The target was a DinB-like domain-containing protein from Bacteroidota, possibly one domain of a longer chain.

Target sequence: MIKDCNINLTELQDLLLKLTDEQYHHKSEILSGASIGQHLRHVVEFYVCLLFGASKQKINYGNRERNLEIETNRKFAINKIMEIKNQLTTLNLNQRLFLEIESYAMDTSIERELLYNLEHSIHHQALIKVGLIEQHIGDLVTEEFGVAPSTIKYRKQIQY

The starting binder was a nanobody: EVQLVESGGGLVQTGDSLRLSCAASGSLASVDEVAWFRQAPGKQRELVARVRRSGIVNYADFAKVRFTISRDTAKQTVYLQMSSLRPEDTAVYYCAVDNDDTSYWGQGTQVTVSS

Folding the sequences together gives this model.
Amino acid sequence: MIKDCNINLTELQDLLLKLTDEQYHHKSEILSGASIGQHLRHVVEFYVCLLFGASKQKINYGNRERNLEIETNRKFAINKIMEIKNQLTTLNLNQRLFLEIESYAMDTSIERELLYNLEHSIHHQALIKVGLIEQHIGDLVTEEFGVAPSTIKYRKQIQY
Amino acid sequence: EVQLVESGGGLVQTGDSLRLSCAASGSLASVDEVAWFRQAPGKQRELVARVRRSGIVNYADFAKVRFTISRDTAKQTVYLQMSSLRPEDTAVYYCAVDNDDTSYWGQGTQVTVSS
Repeated sequence: MIKDCNINLTELQDLLLKLTDEQYHHKSEILSGASIGQHLRHVVEFYVCLLFGASKQKINYGNRERNLEIETNRKFAINKIMEIKNQLTTLNLNQRLFLEIESYAMDTSIERELLYNLEHSIHHQALIKVGLIEQHIGDLVTEEFGVAPSTIKYRKQIQY
Repeated sequence: EVQLVESGGGLVQTGDSLRLSCAASGSLASVDEVAWFRQAPGKQRELVARVRRSGIVNYADFAKVRFTISRDTAKQTVYLQMSSLRPEDTAVYYCAVDNDDTSYWGQGTQVTVSS
């Protein structure tokens, strides 16, 4: 699980190294005024929320700390991703904790929340790819960008 | 939807004071964050000051002595009071509001500080 999250986060870092700041915060018409930076901010904030919640035995993504710097400053976002990747390696996958969502509370684990963050990241990567295509820079990422690992594995099996 | 309009920028001299205003088309009372950012030519947009819903205020190091963020919820307006202005404060200043995973940005106001 940690390996898959790190691979996915590295894909985001590699994209950010290729973008200009103008491309990063450009308001996309197809994304209803959202920028690539706004979608990246969601991914980063959810991982930070998971890491904070690990120390508190409780996660609430709705009450997570918001940080506008992530969406508007590409170098800041790259540094945050590096910090997340370093901290992920210290997690105990079997650690139990509570997840709070609005009026619900449920038992969860670090490994289950890492899977959620991976799937959440893939969702935003698919939207980021739409924003890249609108700007005529869709070739900065592979066809597998924003595609679930299970879908990639299935595609490779039927090719052979 | 929140529209933001900055005003109060202009040309001033080193050592002057200036107050920037940001008028919002909607309520600022329950938003997650209000902030000022600035961008000098050829530089990245950087945080100047923010106030969170909790009331916690944060300033960039260059601003924490010389600048004050405030808001008037009755007027739906955010202010940035700037004092002891320096040539390096020359930038476009942007007002931003963050609410429920949606951010809104103004078009910016130019501040130019001459020697």

The site combined helical target residues, including Q38, R41, H42, L68, E69 and E71, with a loop carrying R64, E65, R66 and N67. Nanobody numbering here is sequential along the chain. All structures and outcomes came from computation, not measurement, and real binding may differ. Substitutions always refer to the binder, and the starting design served as the initial running best.

The first mutant was R52Q + T102V + S103P, that is, R52→Q + T102→V + S103→P. In CDR2, R52 had formed a salt bridge with target E65 and a hydrogen bond to the R66 backbone. In CDR3, T102 had no steady contact, while S103 hydrogen-bonded to target Q38 and E71. The complex was predicted to be far less stable. No reliable pose emerged, perhaps because proline cannot donate hydrogen bonds.

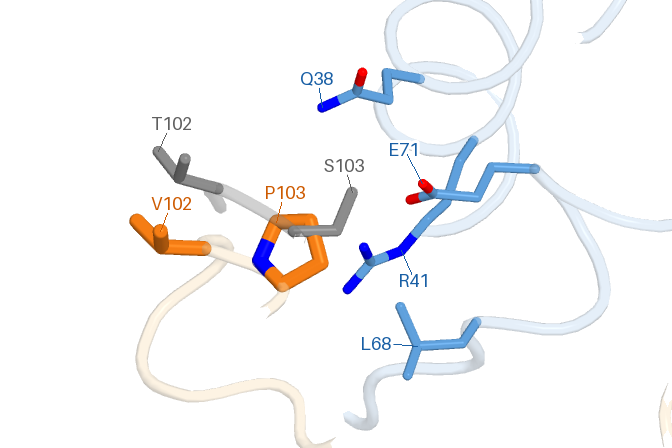
S103→P + T102→V near target Q38, R41, L68 and E71, with old side chains gray, new ones orange and target residues blue. Here and below, any dashes link polar atoms that lie close in one sampled model; the text goes by what most predictions agree on, which may be fewer bonds.

Next came R50→M + A96→D + S103→V. R50, in CDR2, had paired with target E69, A96 in CDR3 had grazed L68, and S103 had bonded to Q38 and E71. In silico, affinity fell far below the running best. The placement was uncertain, plausibly because two polar anchors had become hydrophobic.

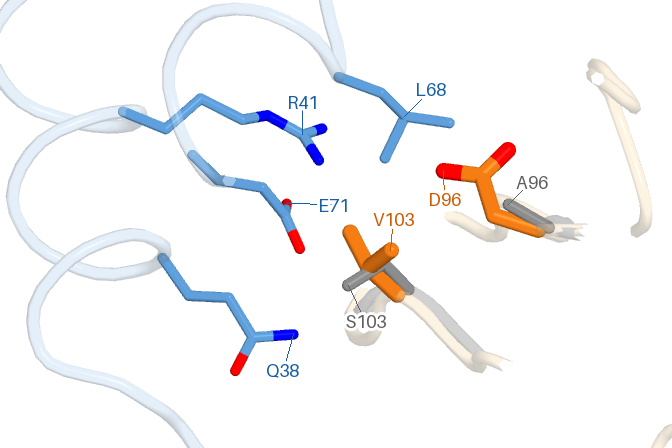
S103→V + A96→D, overlaid on the earlier pose, near target Q38, L68 and E71.

D98→E + S103→K altered that serine along with a CDR3 aspartate that had bridged to target R41, touched L68 and sat near the like-charged E71. The predicted binding outlook was strongly negative. No dependable pose was found; the longer side chains may have crowded the site.

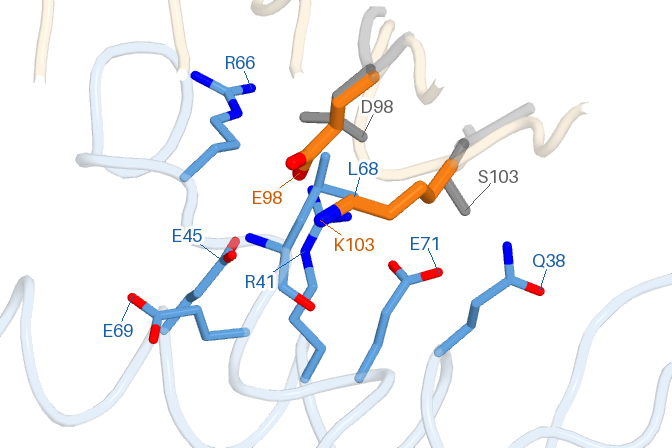
S103→K + D98→E, overlaid on the earlier pose, near target Q38, R41 and E71.

R50→S + D98→W + S103→N replaced the partners of target E69, R41 and Q38/E71, respectively. The binder was predicted to be far looser than the running best. It had no settled position, possibly because neither serine nor tryptophan could sustain a salt bridge.

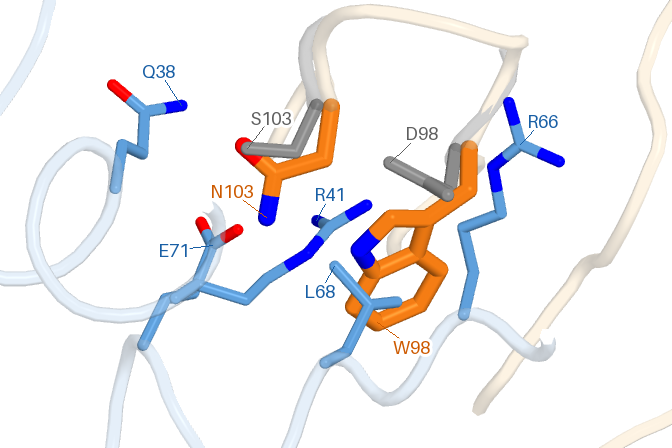
S103→N + D98→W, overlaid on the earlier pose, near target Q38, R41 and E71.

D101→G + S103→N paired the same asparagine with a change at CDR3's D101, which had rested against target H42 and bridged to R64 and R66. This seemed to leave predicted affinity much lower. The pose was unresolved, and removing an acid from beside the arginines was a plausible cause.

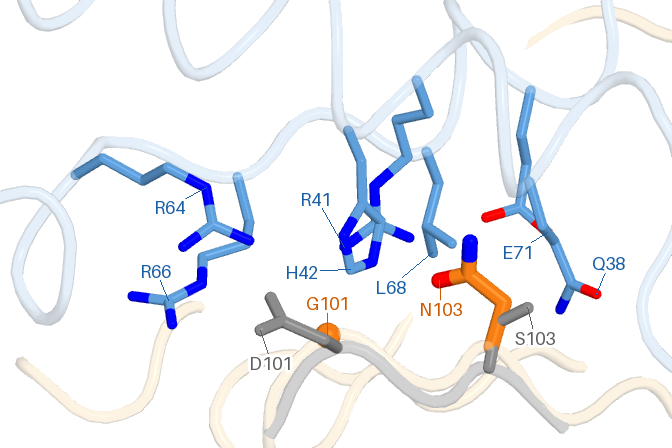
D101→G + S103→N, overlaid on the earlier pose, near target Q38, R64, R66 and E71.

In A35→G + R50→N + D101→A, the CDR1 alanine had brushed target L68, while R50 and D101 had bridged to E69 and R64/R66. The set sharply diminished modelled affinity. No convincing complex formed even with S103 intact, suggesting that the lost charges mattered.

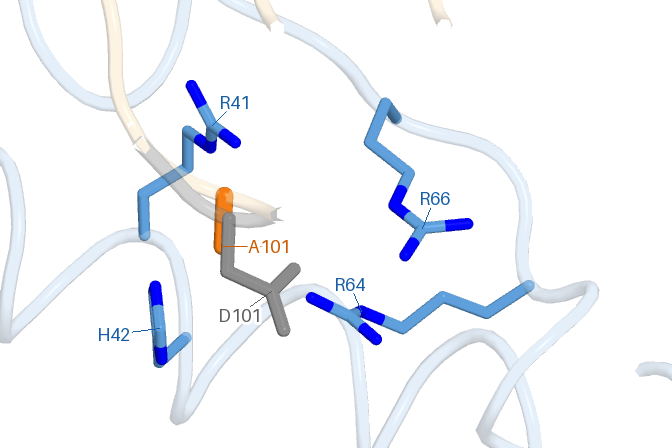
D101→A near target R41, H42, R64 and R66.

R52→H + D101→M + S103→A changed the residues that had held target E65, R64/R66 and Q38/E71. With these substitutions, the complex was expected to be much less stable. Its geometry was uncertain, perhaps because methionine and alanine offered neither charge nor side-chain hydrogen bonds.

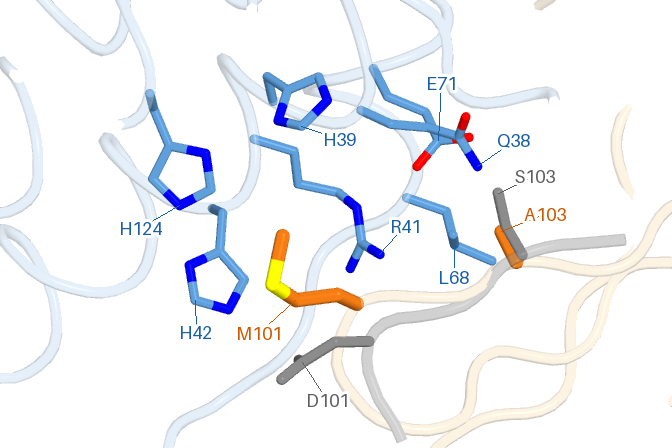
D101→M + S103→A near target Q38, H42 and E71.

D98→E + D101→E lengthened the acids facing target R41 and R64/R66 by one carbon each. Computed affinity declined relative to the running best. Yet the salt bridges survived: E98 lay against R41, R66 and L68, and E101 made a backbone hydrogen bond to H42. The contacts did not explain the decline, though longer chains may cost more to immobilize.

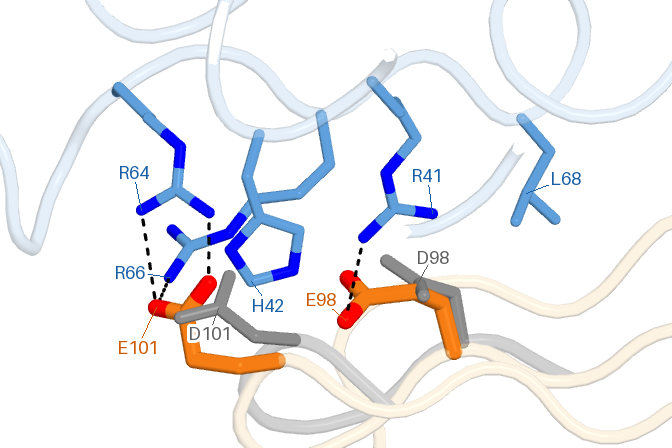
D101→E + D98→E near target R41, H42, R64 and R66.

A29→S + D32→N + E33→M lay in CDR1, where A29 and D32 had no steady contact and E33 only skimmed target L68. The predicted outlook was positive, and this became the running best. M33 nestled against R66 and L68, N32 grazed R66, and binder D98 also came to rest on R66; S29 stayed clear. Methionine probably suited the leucine and the arginine's hydrocarbon stem, although its effect was not isolated.

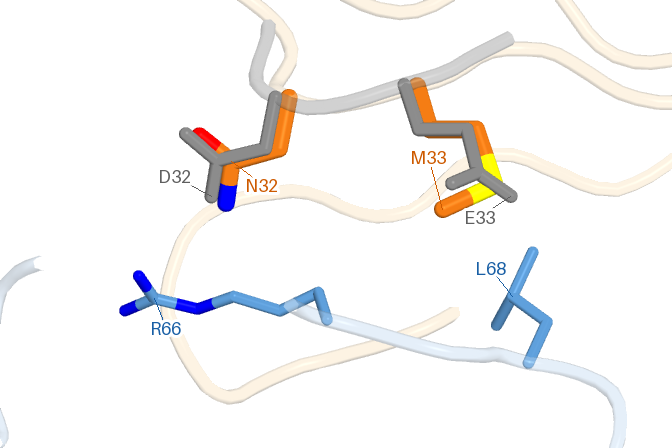
E33→M + D32→N near target R66 and L68.

M33→Y + R50→Y + D101→Y put aromatic rings where methionine had touched target R66 and L68, arginine had paired with E69, and aspartate had engaged H42 and R64. The mutant was modelled as far looser than the running best. It found no reliable pose, perhaps owing to both added bulk and lost charge.

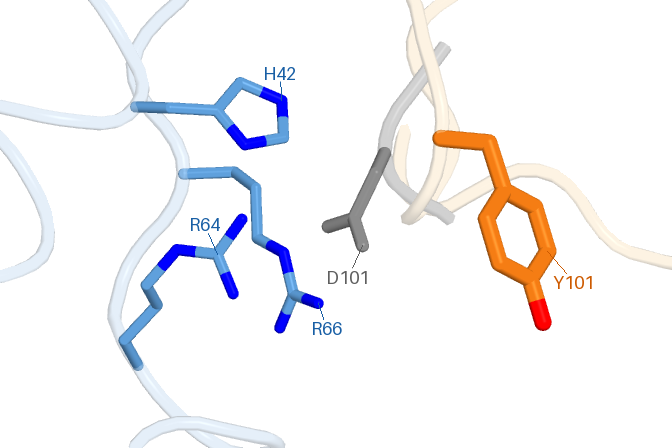
D101→Y, overlaid on the earlier pose, near target H42, R64 and R66.

In R52→Q + N58→H + S103→D, R52 had held target E65 and the R66 backbone, CDR2's N58 had no steady contact, and S103 had bonded to Q38 and E71. Predicted affinity came out higher, making this the running best. Q52 gave up the salt bridge but still touched E65 and bonded to the R66 backbone. D103 kept a bond to Q38 and touched L68, though its charge sat near E71; H58 stayed clear.

Elsewhere, binder R50 gained a hydrogen bond to target N67 and N32 settled against R66, while framework contacts with T72 and N73 were lost. Those gains may have outweighed the losses. Evidently R52→Q, also present in the first mutant, was tolerable in this setting.

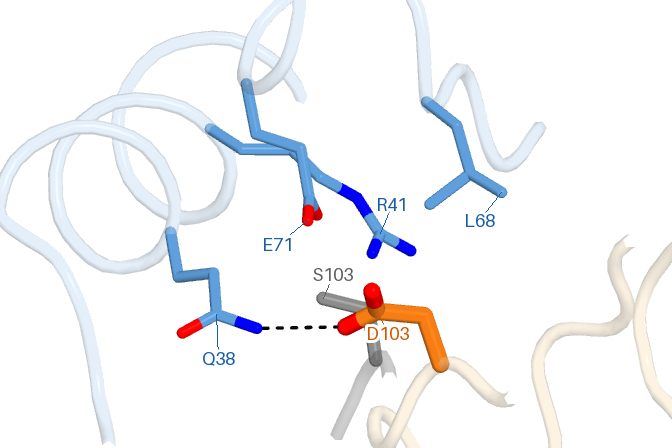
S103→D near target Q38, R41, L68 and E71.

N32→G + D98→W + D103→T replaced an asparagine touching target R66, an aspartate now bridging R41 and R66, and the partner of Q38. Together they greatly diminished predicted affinity. No trustworthy pose remained, and a bulky neutral ring between the arginines was one suspect.

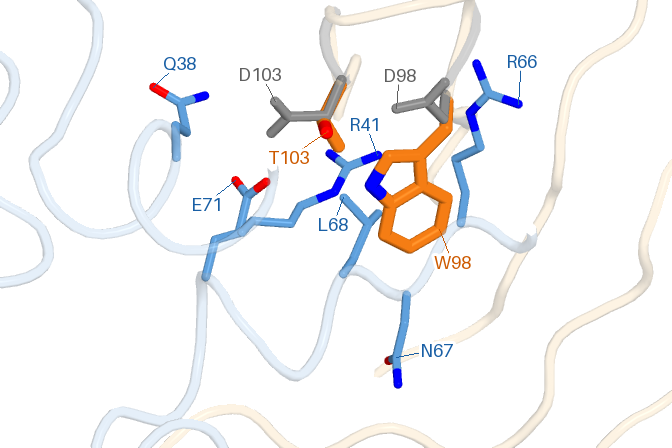
D103→T + D98→W, overlaid on the earlier pose, near target Q38, R41 and R66.

N32→D + D98→K changed the same neighbor of target R66 and reversed the charge facing R41 and R66. The complex was predicted to be far less stable. The binder could not be placed reliably, probably because lysine repelled the arginines.

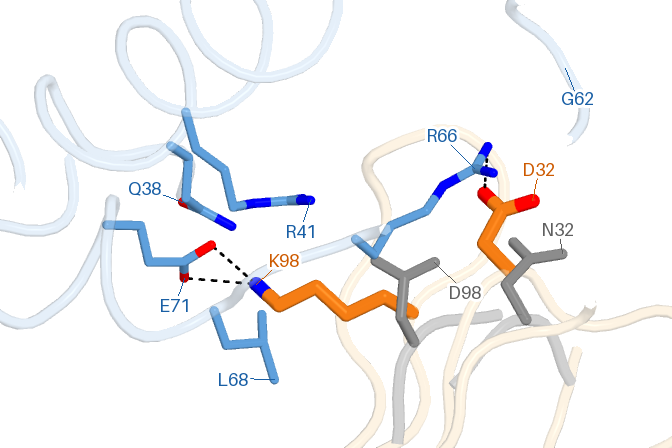
D98→K + N32→D near target R41 and R66.

N32→S + D98→Q + D103→S revisited the residues meeting target R66, R41/R66 and Q38. In silico, affinity fell below the running best. S32 and Q98 both touched R66, and S103 touched L68 and bonded to E71. However, position 98 lost its salt bridges, and binder D101 lost its bridge to R66 while gaining a backbone bond to R41. Weaker charge pairing was the likely cost.

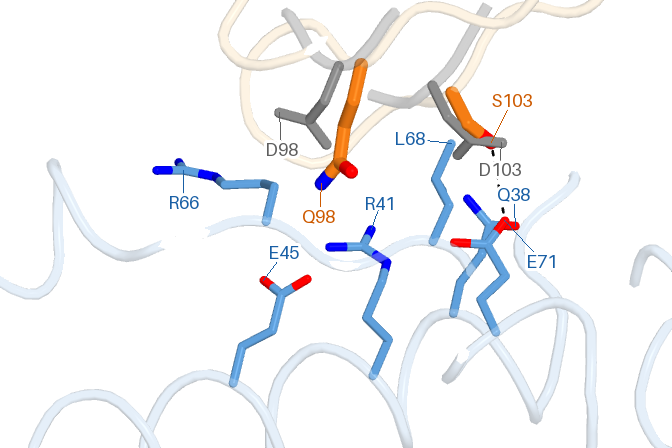
D103→S + D98→Q near target R41, R66, L68 and E71.

I56→T + D103→S changed a CDR2 residue with no steady contact and the aspartate that had bonded to target Q38 beside E71. The computed outlook was positive, and the pair joined the running best. S103 bonded to both Q38 and E71 and touched L68, while T56 just reached E65. Trading repulsion for a hydrogen bond probably helped, suggesting that the earlier gain had come despite D103, though neither substitution was tested alone.

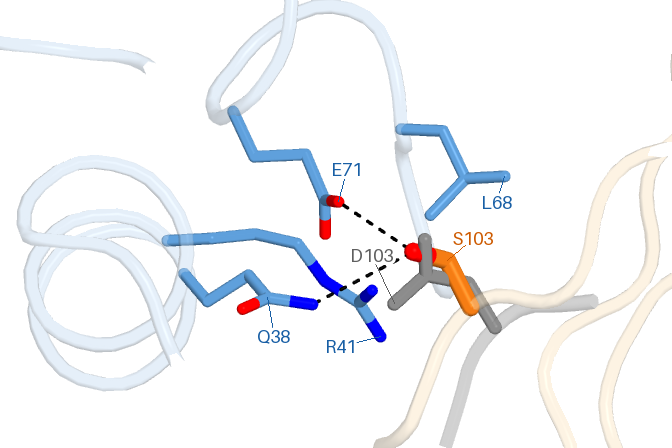
D103→S near target Q38, L68 and E71.

In N32→D + M33→L + R50→Q, N32 had touched target R66, M33 had covered R66 and L68, and R50 had engaged N67 and E69. The binder was predicted to be looser than the running best. D32 and L33 kept those contacts, and Q50 bonded to N67, but the E69 salt bridge disappeared, a plausible cause. Binder F37 regained target T72, while D98 and S103 lost their snug fit against R66 and L68, respectively.

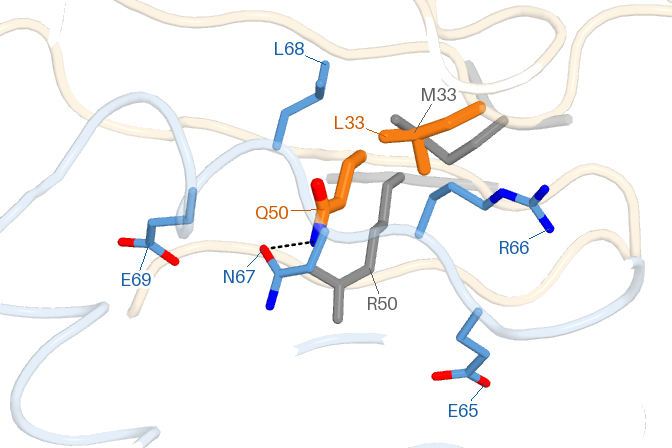
R50→Q + M33→L near target R66, N67, L68 and E69.

The best design overall carried A29→S + D32→N + E33→M + R52→Q + I56→T + N58→H, with serine restored at 103. It was predicted to bind far better than the start, with a confidently modelled interface.

Final sequence: EVQLVESGGGLVQTGDSLRLSCAASGSLSSVNMVAWFRQAPGKQRELVARVQRSGTVHYADFAKVRFTISRDTAKQTVYLQMSSLRPEDTAVYYCAVDNDDTSYWGQGTQVTVSS

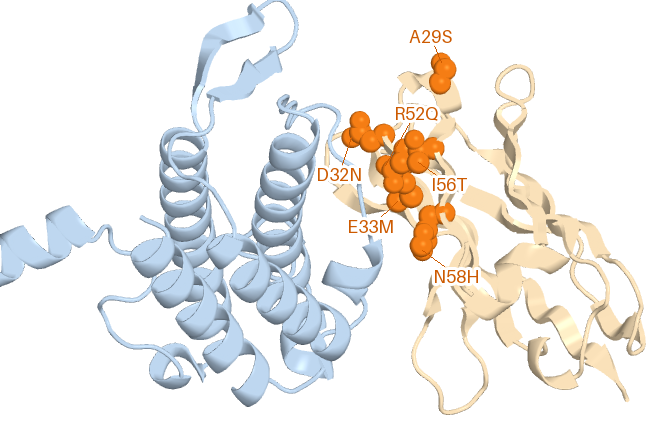
The final complex, with the target pale blue, the binder pale orange and side chains differing from the start as orange spheres.

For this target, the predictions favored short acids at binder positions 98 and 101, facing R41, R64 and R66, and arginine at 50, reaching N67 and E69. They favored serine at 103, bonding to Q38 and E71, although aspartate was tolerated. Methionine at 33 suited R66 and L68, with N32 alongside, and glutamine sufficed at 52 to bond to the R66 backbone. Framework F37, L47 and W105 covered the target's L68, E69 and T72, while Q44 bonded to D21 and N73.

Because substitutions always came in groups, these preferences remained inferences. The predictions argued against neutralizing, reversing or lengthening the two acids, removing the charge at 50, and placing bulky or hydrophobic side chains at 103.